The target is a SLATT domain-containing protein from Streptomyces, and the sequence here may be just one domain of it. Its site is mostly helical, mixing hydrophobic stretches with polar and charged side chains.

Target: MATQIFTLVSVLVGALTSYFATTATERANFRGEMTTRWDERKLDTYIEYLTCTKRIHRAAMAAGRARDQGGDTVYALNEMEENENRRSILFETFFLLSNEKAATAAHAANQRTWELLTAAQIPTSGVAELPSMPVVEALNVLHEAARSDLTISSSIPVR

The starting design, a 72-residue minibinder: SREEEIEEVEEIIEELEAILEFAEDNLEGMADDVIDGNNPELTKLYAAFWSAYRELRKIYNSEKAKLAALKS

Structure prediction before any mutation:
Amino acid sequence: MATQIFTLVSVLVGALTSYFATTATERANFRGEMTTRWDERKLDTYIEYLTCTKRIHRAAMAAGRARDQGGDTVYALNEMEENENRRSILFETFFLLSNEKAATAAHAANQRTWELLTAAQIPTSGVAELPSMPVVEALNVLHEAARSDLTISSSIPVR
Amino acid sequence: SREEEIEEVEEIIEELEAILEFAEDNLEGMADDVIDGNNPELTKLYAAFWSAYRELRKIYNSEKAKLAALKS
């Protein structure tokens, strides 16, 4: 027991220490890279979609923590549902505006988000049962695909 | 004794609550930075942090259940 806890805390502290050292020099500025009105609409759609999905992730995790602590999940689940409704609407616009790579990444992000949302709705799901990492990974892939799409979005299709 | 076992479990729970609160204070910011960045090293560090947090949460839940049983 004590050795197991010590090992896990060592991993926590080590990972966090390395994280802070790594972030001291690097941060992406997604919004500052775009220059056209067409790019602005597309950029806003990407940001709104990512923001809604991040809020779903946060709300799902909050529901799991509330269950672990014997607390009420109503607020967290309502926030989750509201952002899922908005995300589904935003995806329609996103799909029309995105290239194939970004659309594929968004579809994968949708799948992982639905898995998380479904798990969070199970009345016995605490944090340990929630598939957080697949969502975070899928959203990073989407963020990178969106960055690539926006930097070349003004290219004229070839014949 | 049962009283000694209760005290030992309560001490472990108190330590885990502090550790879990510390971890939880950092999780959302780390997740946002991984999502918004293009650094696979941050992704690896978050994965390790998340995995350790999840295992500590499981231990906490088990000790809470053990305490409830000892007090019933």
């Amino acid at each position: 027991m004590a050795t197991q806890i010590f090992t896990l805390v060592s991993v926590l502290v080590g990972a966090l220490t390395s994280y802070f050292a790594t972030t001291a020099t690097e941060r992406a500025n997604f919004r500052g890279e775009m220059t056209t009105r067409w790019d602005e609409r597309k950029l806003d759609t990407y940001i709104e979609y990512l923001t809604c999905t991040k809020r779903i992730h946060r709300a799902a995790m909050a529901a799991g923590r509330a269950r672990d602590q014997g607390g009420d999940t109503v607020y967290a689940l309502n926030e989750m549902e509201e952002n899922e409704n908005r995300r589904s609407i935003l995806f329609e616009t996103f799909f029309l505006l995105s290239n194939e790579k970004a659309a594929t990444a968004a579809h994968a992000a949708n799948q992982r988000t639905w898995e998380l949302l479904t798990a969070a709705q199970i009345p016995t799901s605490g944090v340990a049962e929630l598939p957080s990492m697949p969502v975070v990974e899928a959203l990073n892939v989407l963020h990178e695909a969106a960055r690539s799409d926006l930097t070349i979005s003004s290219s004229i299709p070839v014949r | 004794s049962r009283e000694e076992e209760i005290e030992e479990v309560e001490e472990i729970i108190e330590e885990l609550e502090a550790i879990l609160e510390f971890a939880e204070d950092n999780l959302e910011g780390m997740a946002d930075d991984v999502i918004d960045g293009n650094n696979p090293e941050l992704t690896k560090l978050y994965a390790a942090f998340w995995s350790a947090y999840r295992e500590l949460r499981k231990i906490y839940n088990s000790e809470k259940a053990k305490l409830a049983a000892l007090k019933s």

Every structure and binding outcome here is a computed prediction, with no measurement behind it. Each mutant is compared with the parent sequence, meaning the best design so far.

## Mutant L45D

Q: L45, on the binder's second helix, rests against target S18 and Y19. Does L45D help or harm binding?

A: It is predicted to help. The aspartate keeps both neighbours and adds hydrogen bonds to S18 and the backbone of Y19, which probably repay the cost of putting a charge at the interface. L45D joins the parent sequence.

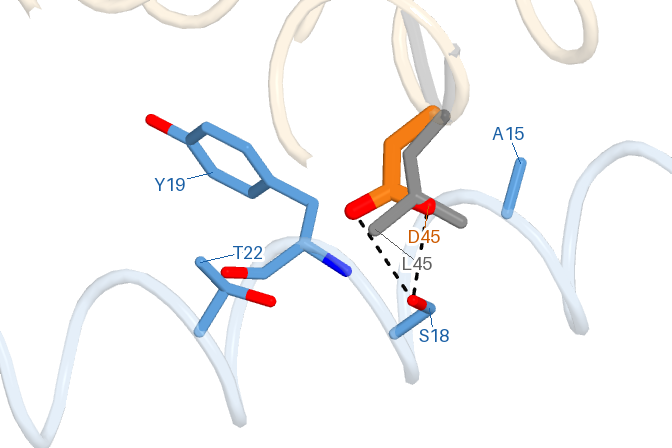
L45D beside target A15, S18, Y19 and T22, with the old side chain gray, the new one orange and target residues blue. Throughout, dashed lines are the polar contacts of just the one model drawn; only those that persist from model to model count as bonds in the text.

## Mutant A48T

Q: A turn along that helix, A48 only grazes target V11 and A15. How should A48T rank against the parent sequence?

A: Level with it, by prediction. Threonine settles against A15, and binder N38 gains contact with target R147, but the added surface seems too small to matter. Alanine stays.

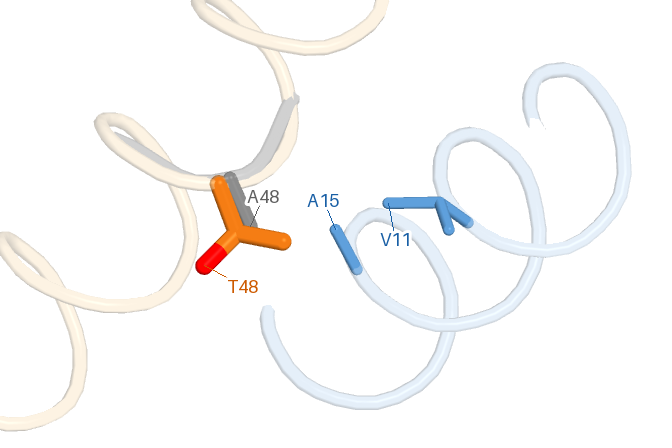
A48T with target V11 and A15.

## Mutant N26L

Q: N26, on the binder's first helix, lies against target L16. Does N26L weaken or strengthen the grip?

A: Neither; the modelled grip is essentially unchanged. Leucine still meets L16. Binder E24 and D25 gain salt bridges to target R65, and binder L27 reaches target M61, but binder A23, M30 and I35 lose some packing. These shifts may cancel, and the edit is dropped.

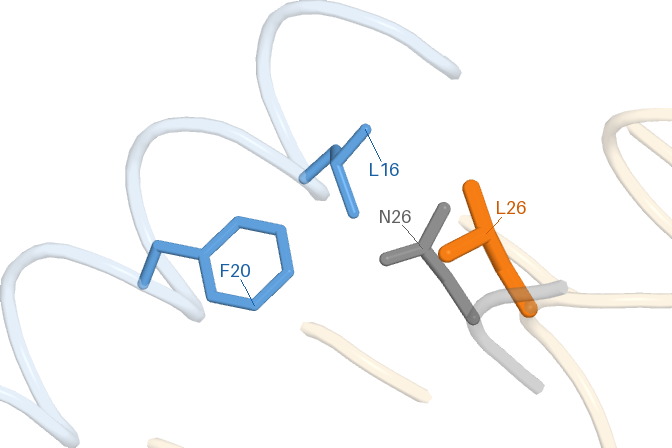
N26L with target L16 and F20.

## Mutant L56F

Q: L56, on the binder's second helix, nestles among target I5, L8 and L12. Is L56F a help or a harm?

A: A harm, in the prediction. The ring touches L8 and V9 but leaves I5 and L12. Binder L16 and I59 also lose target I5, and binder I19 loses target V9. The extra bulk probably pries apart a closely fitted hydrophobic patch, so leucine stays.

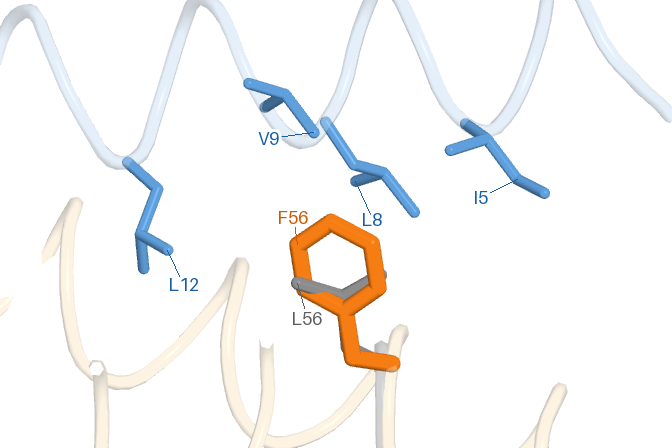
L56F among target I5, L8, V9 and L12.

## Mutant T43Y

Q: T43, early in the binder's second helix, scarcely reaches target M133. Where does T43Y stand against the parent sequence?

A: About level in computed binding. Tyrosine lies against target M133 and E137 and hydrogen-bonds to the latter. Binder D33 gains a salt bridge to target R27, and binder W50 reaches M133. The contacts do not explain why no benefit follows, and the edit is not kept.

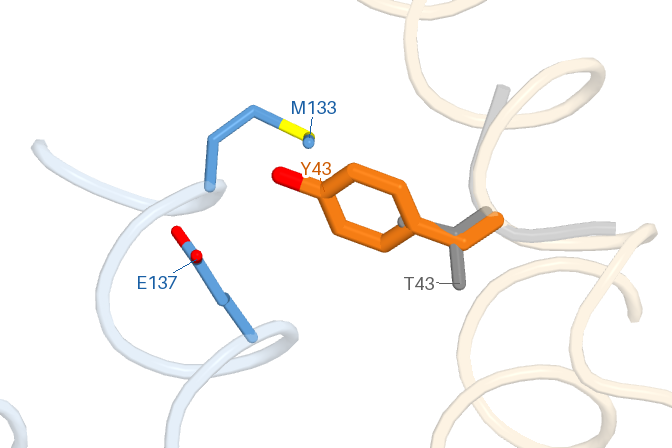
T43Y with target M133 and E137.

## Mutant A23S

Q: A23, on the binder's first helix, touches target L12. Does A23S loosen or tighten the hold?

A: The predicted hold is much the same. Serine only brushes L12, which suggests that this small contact contributes little. The parent sequence keeps alanine.

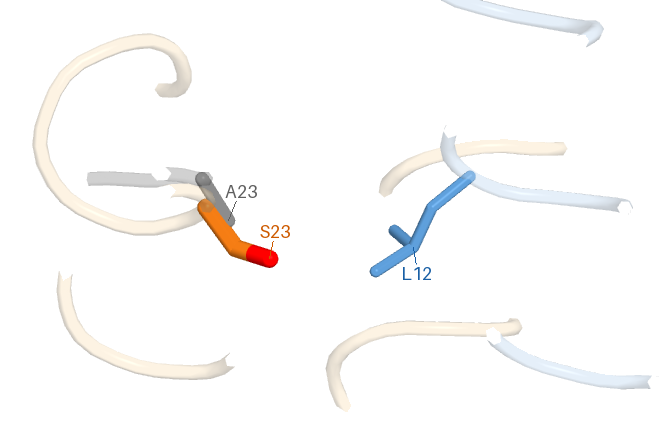
A23S with target L12.

## Mutant D33K

Q: D33, late in the binder's first helix, leans on target Y19 and hydrogen-bonds to it. Does the charge reversal D33K help or harm?

A: Neither, really, as modelled. Lysine loses the hydrogen bond but lies along target Y19 and T23, while the backbone of binder G29 bonds to Y19. That may be an even trade, and aspartate stays.

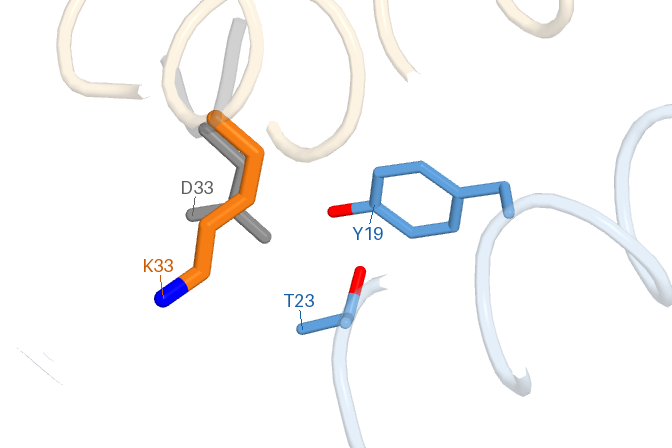
D33K with target Y19 and T23.

## Mutant A52L

Q: A52, midway along the binder's second helix, sits against target V11 and L12. How should we rank A52L?

A: Below the parent sequence in predicted binding. Leucine touches the same residues, but binder A23 loses target L12 and binder F49 loses target A15. Binder D45 swaps its bond to the target's Y19 backbone for one to T22. The larger side chain likely wedges the helices apart, and it is discarded.

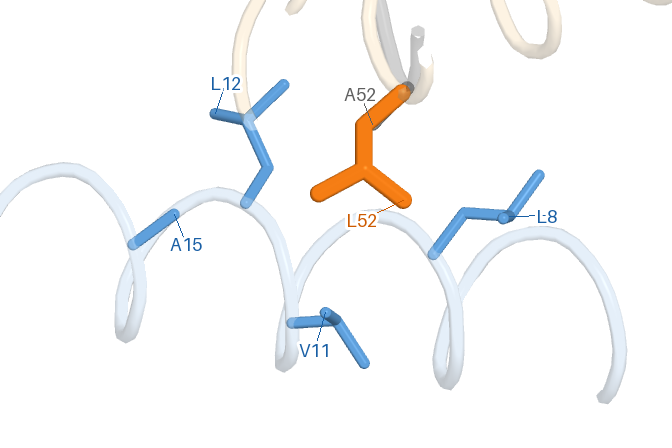
A52L among target L8, V11, L12 and A15.

## Mutant W50T

Q: W50, on the binder's second helix, spreads across target M61, V127 and S132. Does W50T strengthen or weaken the grip?

A: It is expected to weaken it. Threonine gives up those partners and merely skims target M133, presumably leaving empty the space the broad indole ring fills. Tryptophan stays.

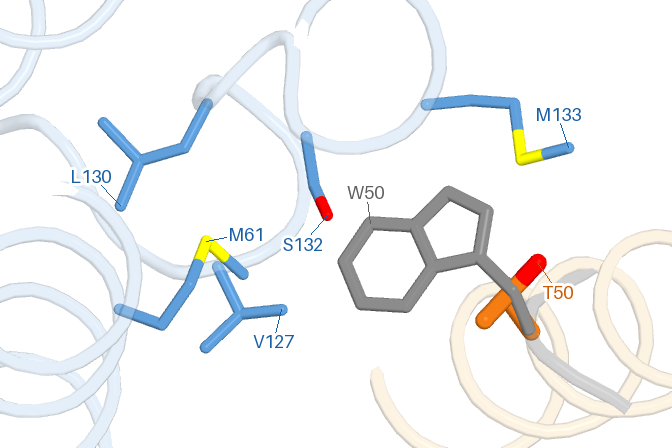
W50T with target M61, V127, L130, S132 and M133.

## Mutant D33E

Q: Return to binder D33, with its packing and hydrogen bond to target Y19. Does D33E, the same charge on a longer arm, help or harm?

A: It harms predicted binding and is dropped. Glutamate still touches Y19, but the hydrogen bond passes to the backbone of binder G29. Lysine does the same without penalty, so that cannot be the whole reason. Perhaps lysine's contact with target T23, or its opposite charge, supplies compensation that glutamate lacks.

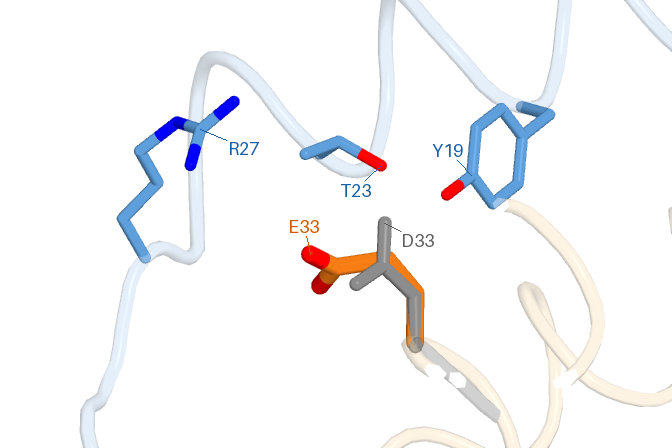
D33E with target Y19, T23 and R27.

## Mutant E63D

Q: E63, far along the binder's second helix, has only glancing contact with target M1. Where does E63D rank?

A: Level with the parent sequence, as computed. The shorter acid also just grazes M1, and the position probably lies too near the rim for length to matter. Glutamate stays.

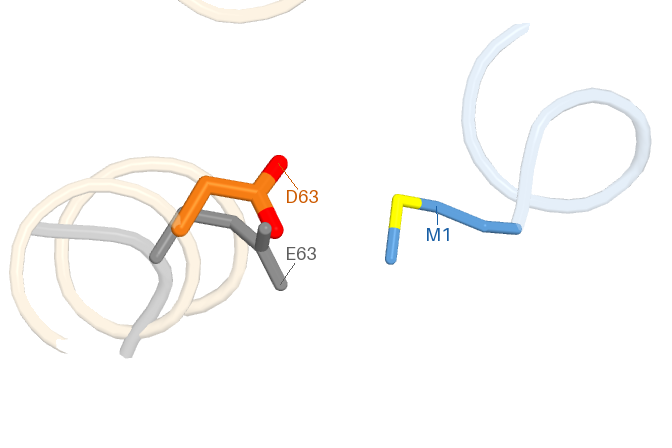
E63D with target M1.

## Mutant I35S

Q: I35, near the end of the binder's first helix, tucks against target K54, V136 and L139. Is the grip weaker or stronger with I35S?

A: Far weaker, by prediction, and the edit is discarded. No reliable bound arrangement emerges, so there are no new contacts to read. A small polar serine likely cannot replace isoleucine against valine, leucine and the hydrocarbon stem of a lysine.

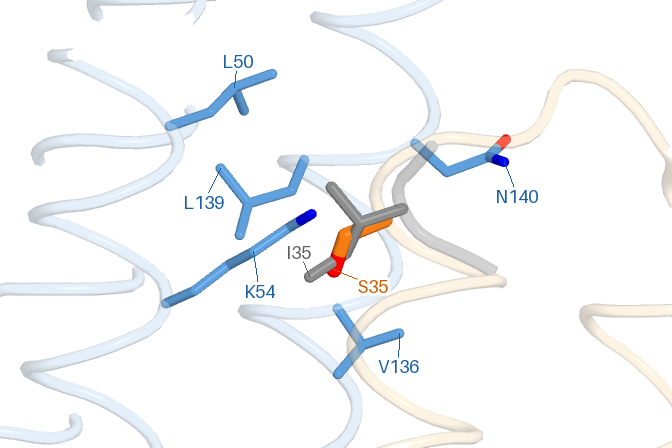
The I35S site with target L50, K54, V136, L139 and N140.

## Mutant Y46Q

Q: Y46, on the binder's second helix, presses on target M133 and V136 and hydrogen-bonds to S132. Does Y46Q help or harm?

A: It greatly harms predicted binding, and the binder can no longer be placed with confidence. Glutamine can form hydrogen bonds, but it probably lacks the flat surface and reach that let tyrosine pack and bond at once. Tyrosine stays.

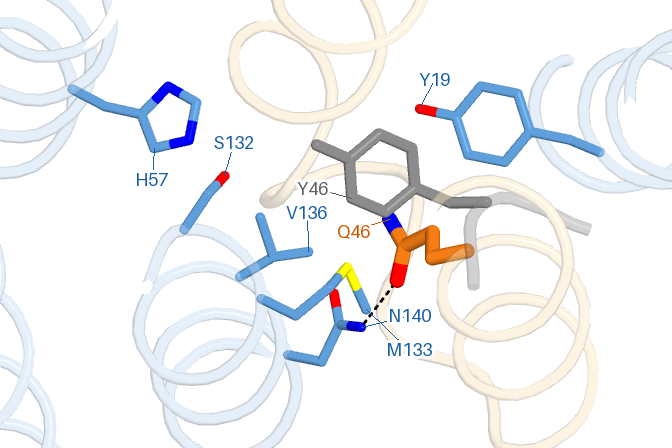
The Y46Q site with target Y19, H57, S132, M133, V136 and N140.

## Mutant L42F

Q: L42, near the start of the binder's second helix, contacts target Y19, T22 and T23. How should L42F rank against the parent sequence?

A: Far above it in predicted binding. Phenylalanine keeps the same partners and may cover them more fully, particularly the aromatic Y19. Elsewhere, binder E28 trades salt bridges with target R58 and R65 for a hydrogen bond to H57, and binder G37 loses its backbone bond to target N140. These contacts alone do not explain so large a gain. L42F is carried forward alongside L45D.

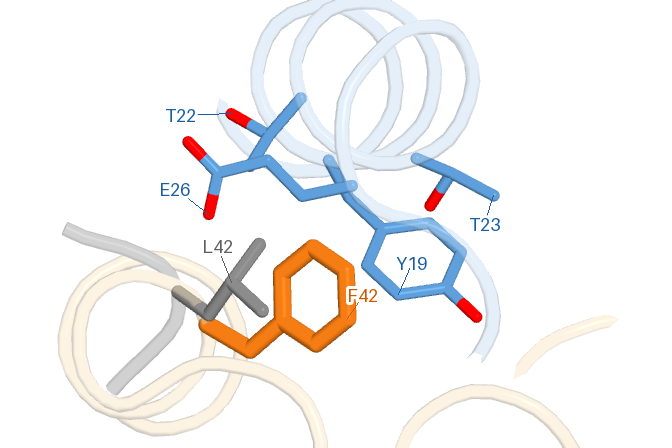
L42F with target Y19, T22, T23 and E26.

## Mutant W50Y

Q: In the new parent sequence, binder W50 still covers target M61, V127 and S132. Does W50Y tighten or loosen the hold?

A: It loosens the modelled hold sharply and is dropped. Yet tyrosine keeps those partners and hydrogen-bonds to the backbone of target V127 and L130. Binder E28 returns from target H57 to R58, binder G37 regains target N140, and binder N61 loses its bond to target D68. The size of the loss is not evident from these contacts, though the threonine and tyrosine results together suggest that the indole's particular size and shape matter.

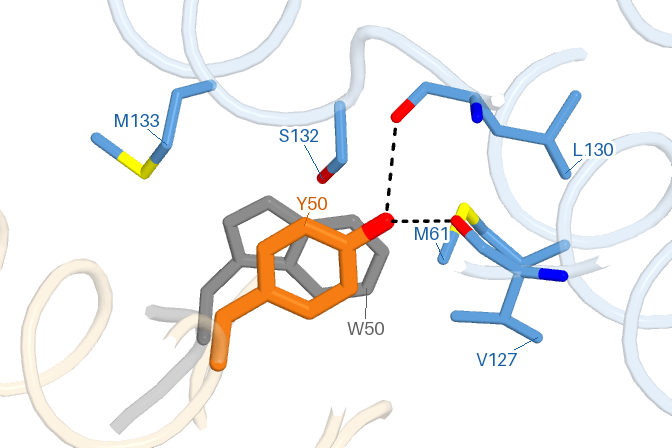
W50Y with target M61, V127, L130, S132 and M133.

## Mutant G37T

Q: G37, in the loop between the binder's helices, hydrogen-bonds through its backbone to target H143 and R147. Does G37T help or harm?

A: It harms, by prediction, so glycine stays. Threonine loses those bonds and hardly meets target E26 and H143. Binder N38 gains packing with target N140 and H143, and binder F42 with target E26, while binder N61 loses its bond to target D68. Glycine probably permits a backbone turn that a branched side chain resists.

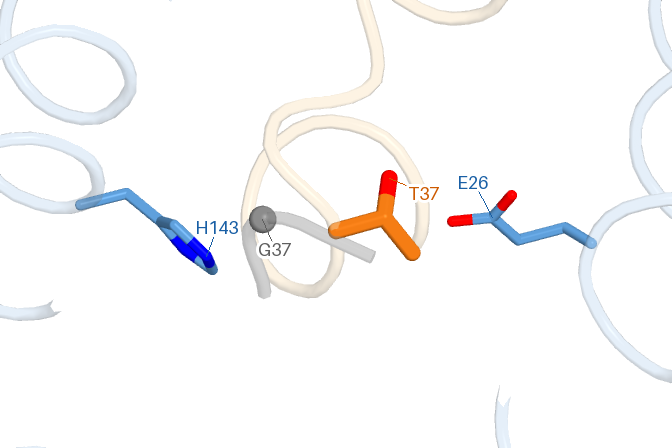
G37T with target E26 and H143.

## Mutant E63Q

Q: Binder E63 still only brushes target M1. Where does E63Q, which removes the charge, rank?

A: Level with the parent sequence in predicted binding. Glutamine makes the same faint contact, so charge seems to matter as little here as length. The edit is not kept.

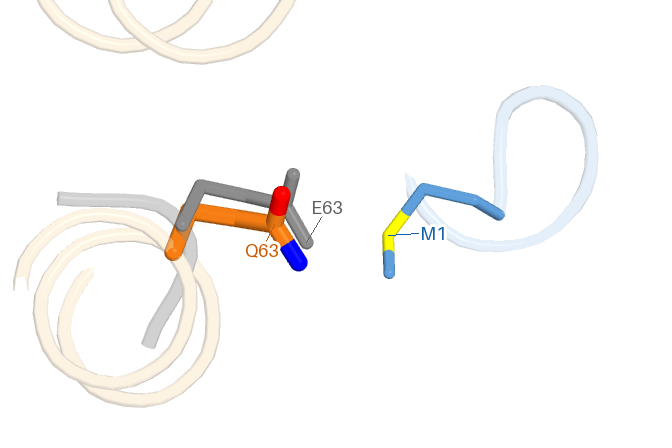
E63Q with target M1.

## What the target wants

The best design overall is L42F+L45D, predicted to bind far better than the start, with a confidently modelled interface.

Its sequence: SREEEIEEVEEIIEELEAILEFAEDNLEGMADDVIDGNNPEFTKDYAAFWSAYRELRKIYNSEKAKLAALKS

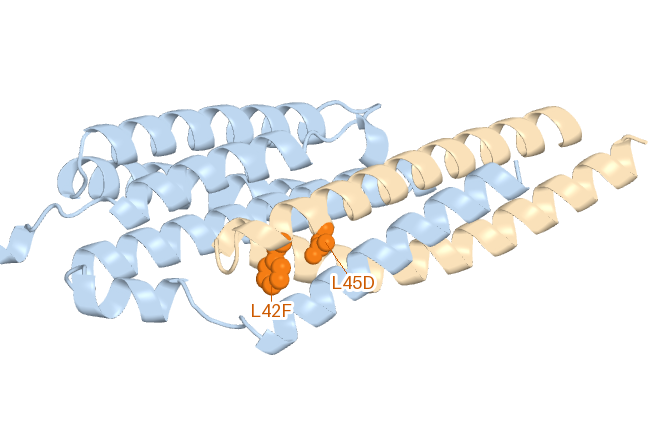
The final complex, with the target pale blue, the binder pale orange and the side chains of L42F+L45D as orange spheres.

Facing the target helix from S18 to T23, the predictions favor an aromatic phenylalanine at binder position 42 and a hydrogen-bonding aspartate at 45. They also favor keeping the binder's apparent anchors: hydrophobic I35 against target K54 and L139, the ring and hydroxyl of Y46 against target S132, M133 and V136, and tryptophan at 50 against target M61 and V127, where even tyrosine is a poor substitute.

Where the fit looks close, they favor the sizes already present in the binder: glycine in the loop at 37, a small alanine at 52 and an aliphatic leucine at 56. They argue against adding bulk at those positions, shrinking the anchors or lengthening D33 to glutamate. The edits tried at binder positions 23, 26, 43, 48 and 63 leave predicted binding about the same, even when they add contacts. On this target, the predictions appear to reward a side chain that fits its place more than one that simply touches more residues.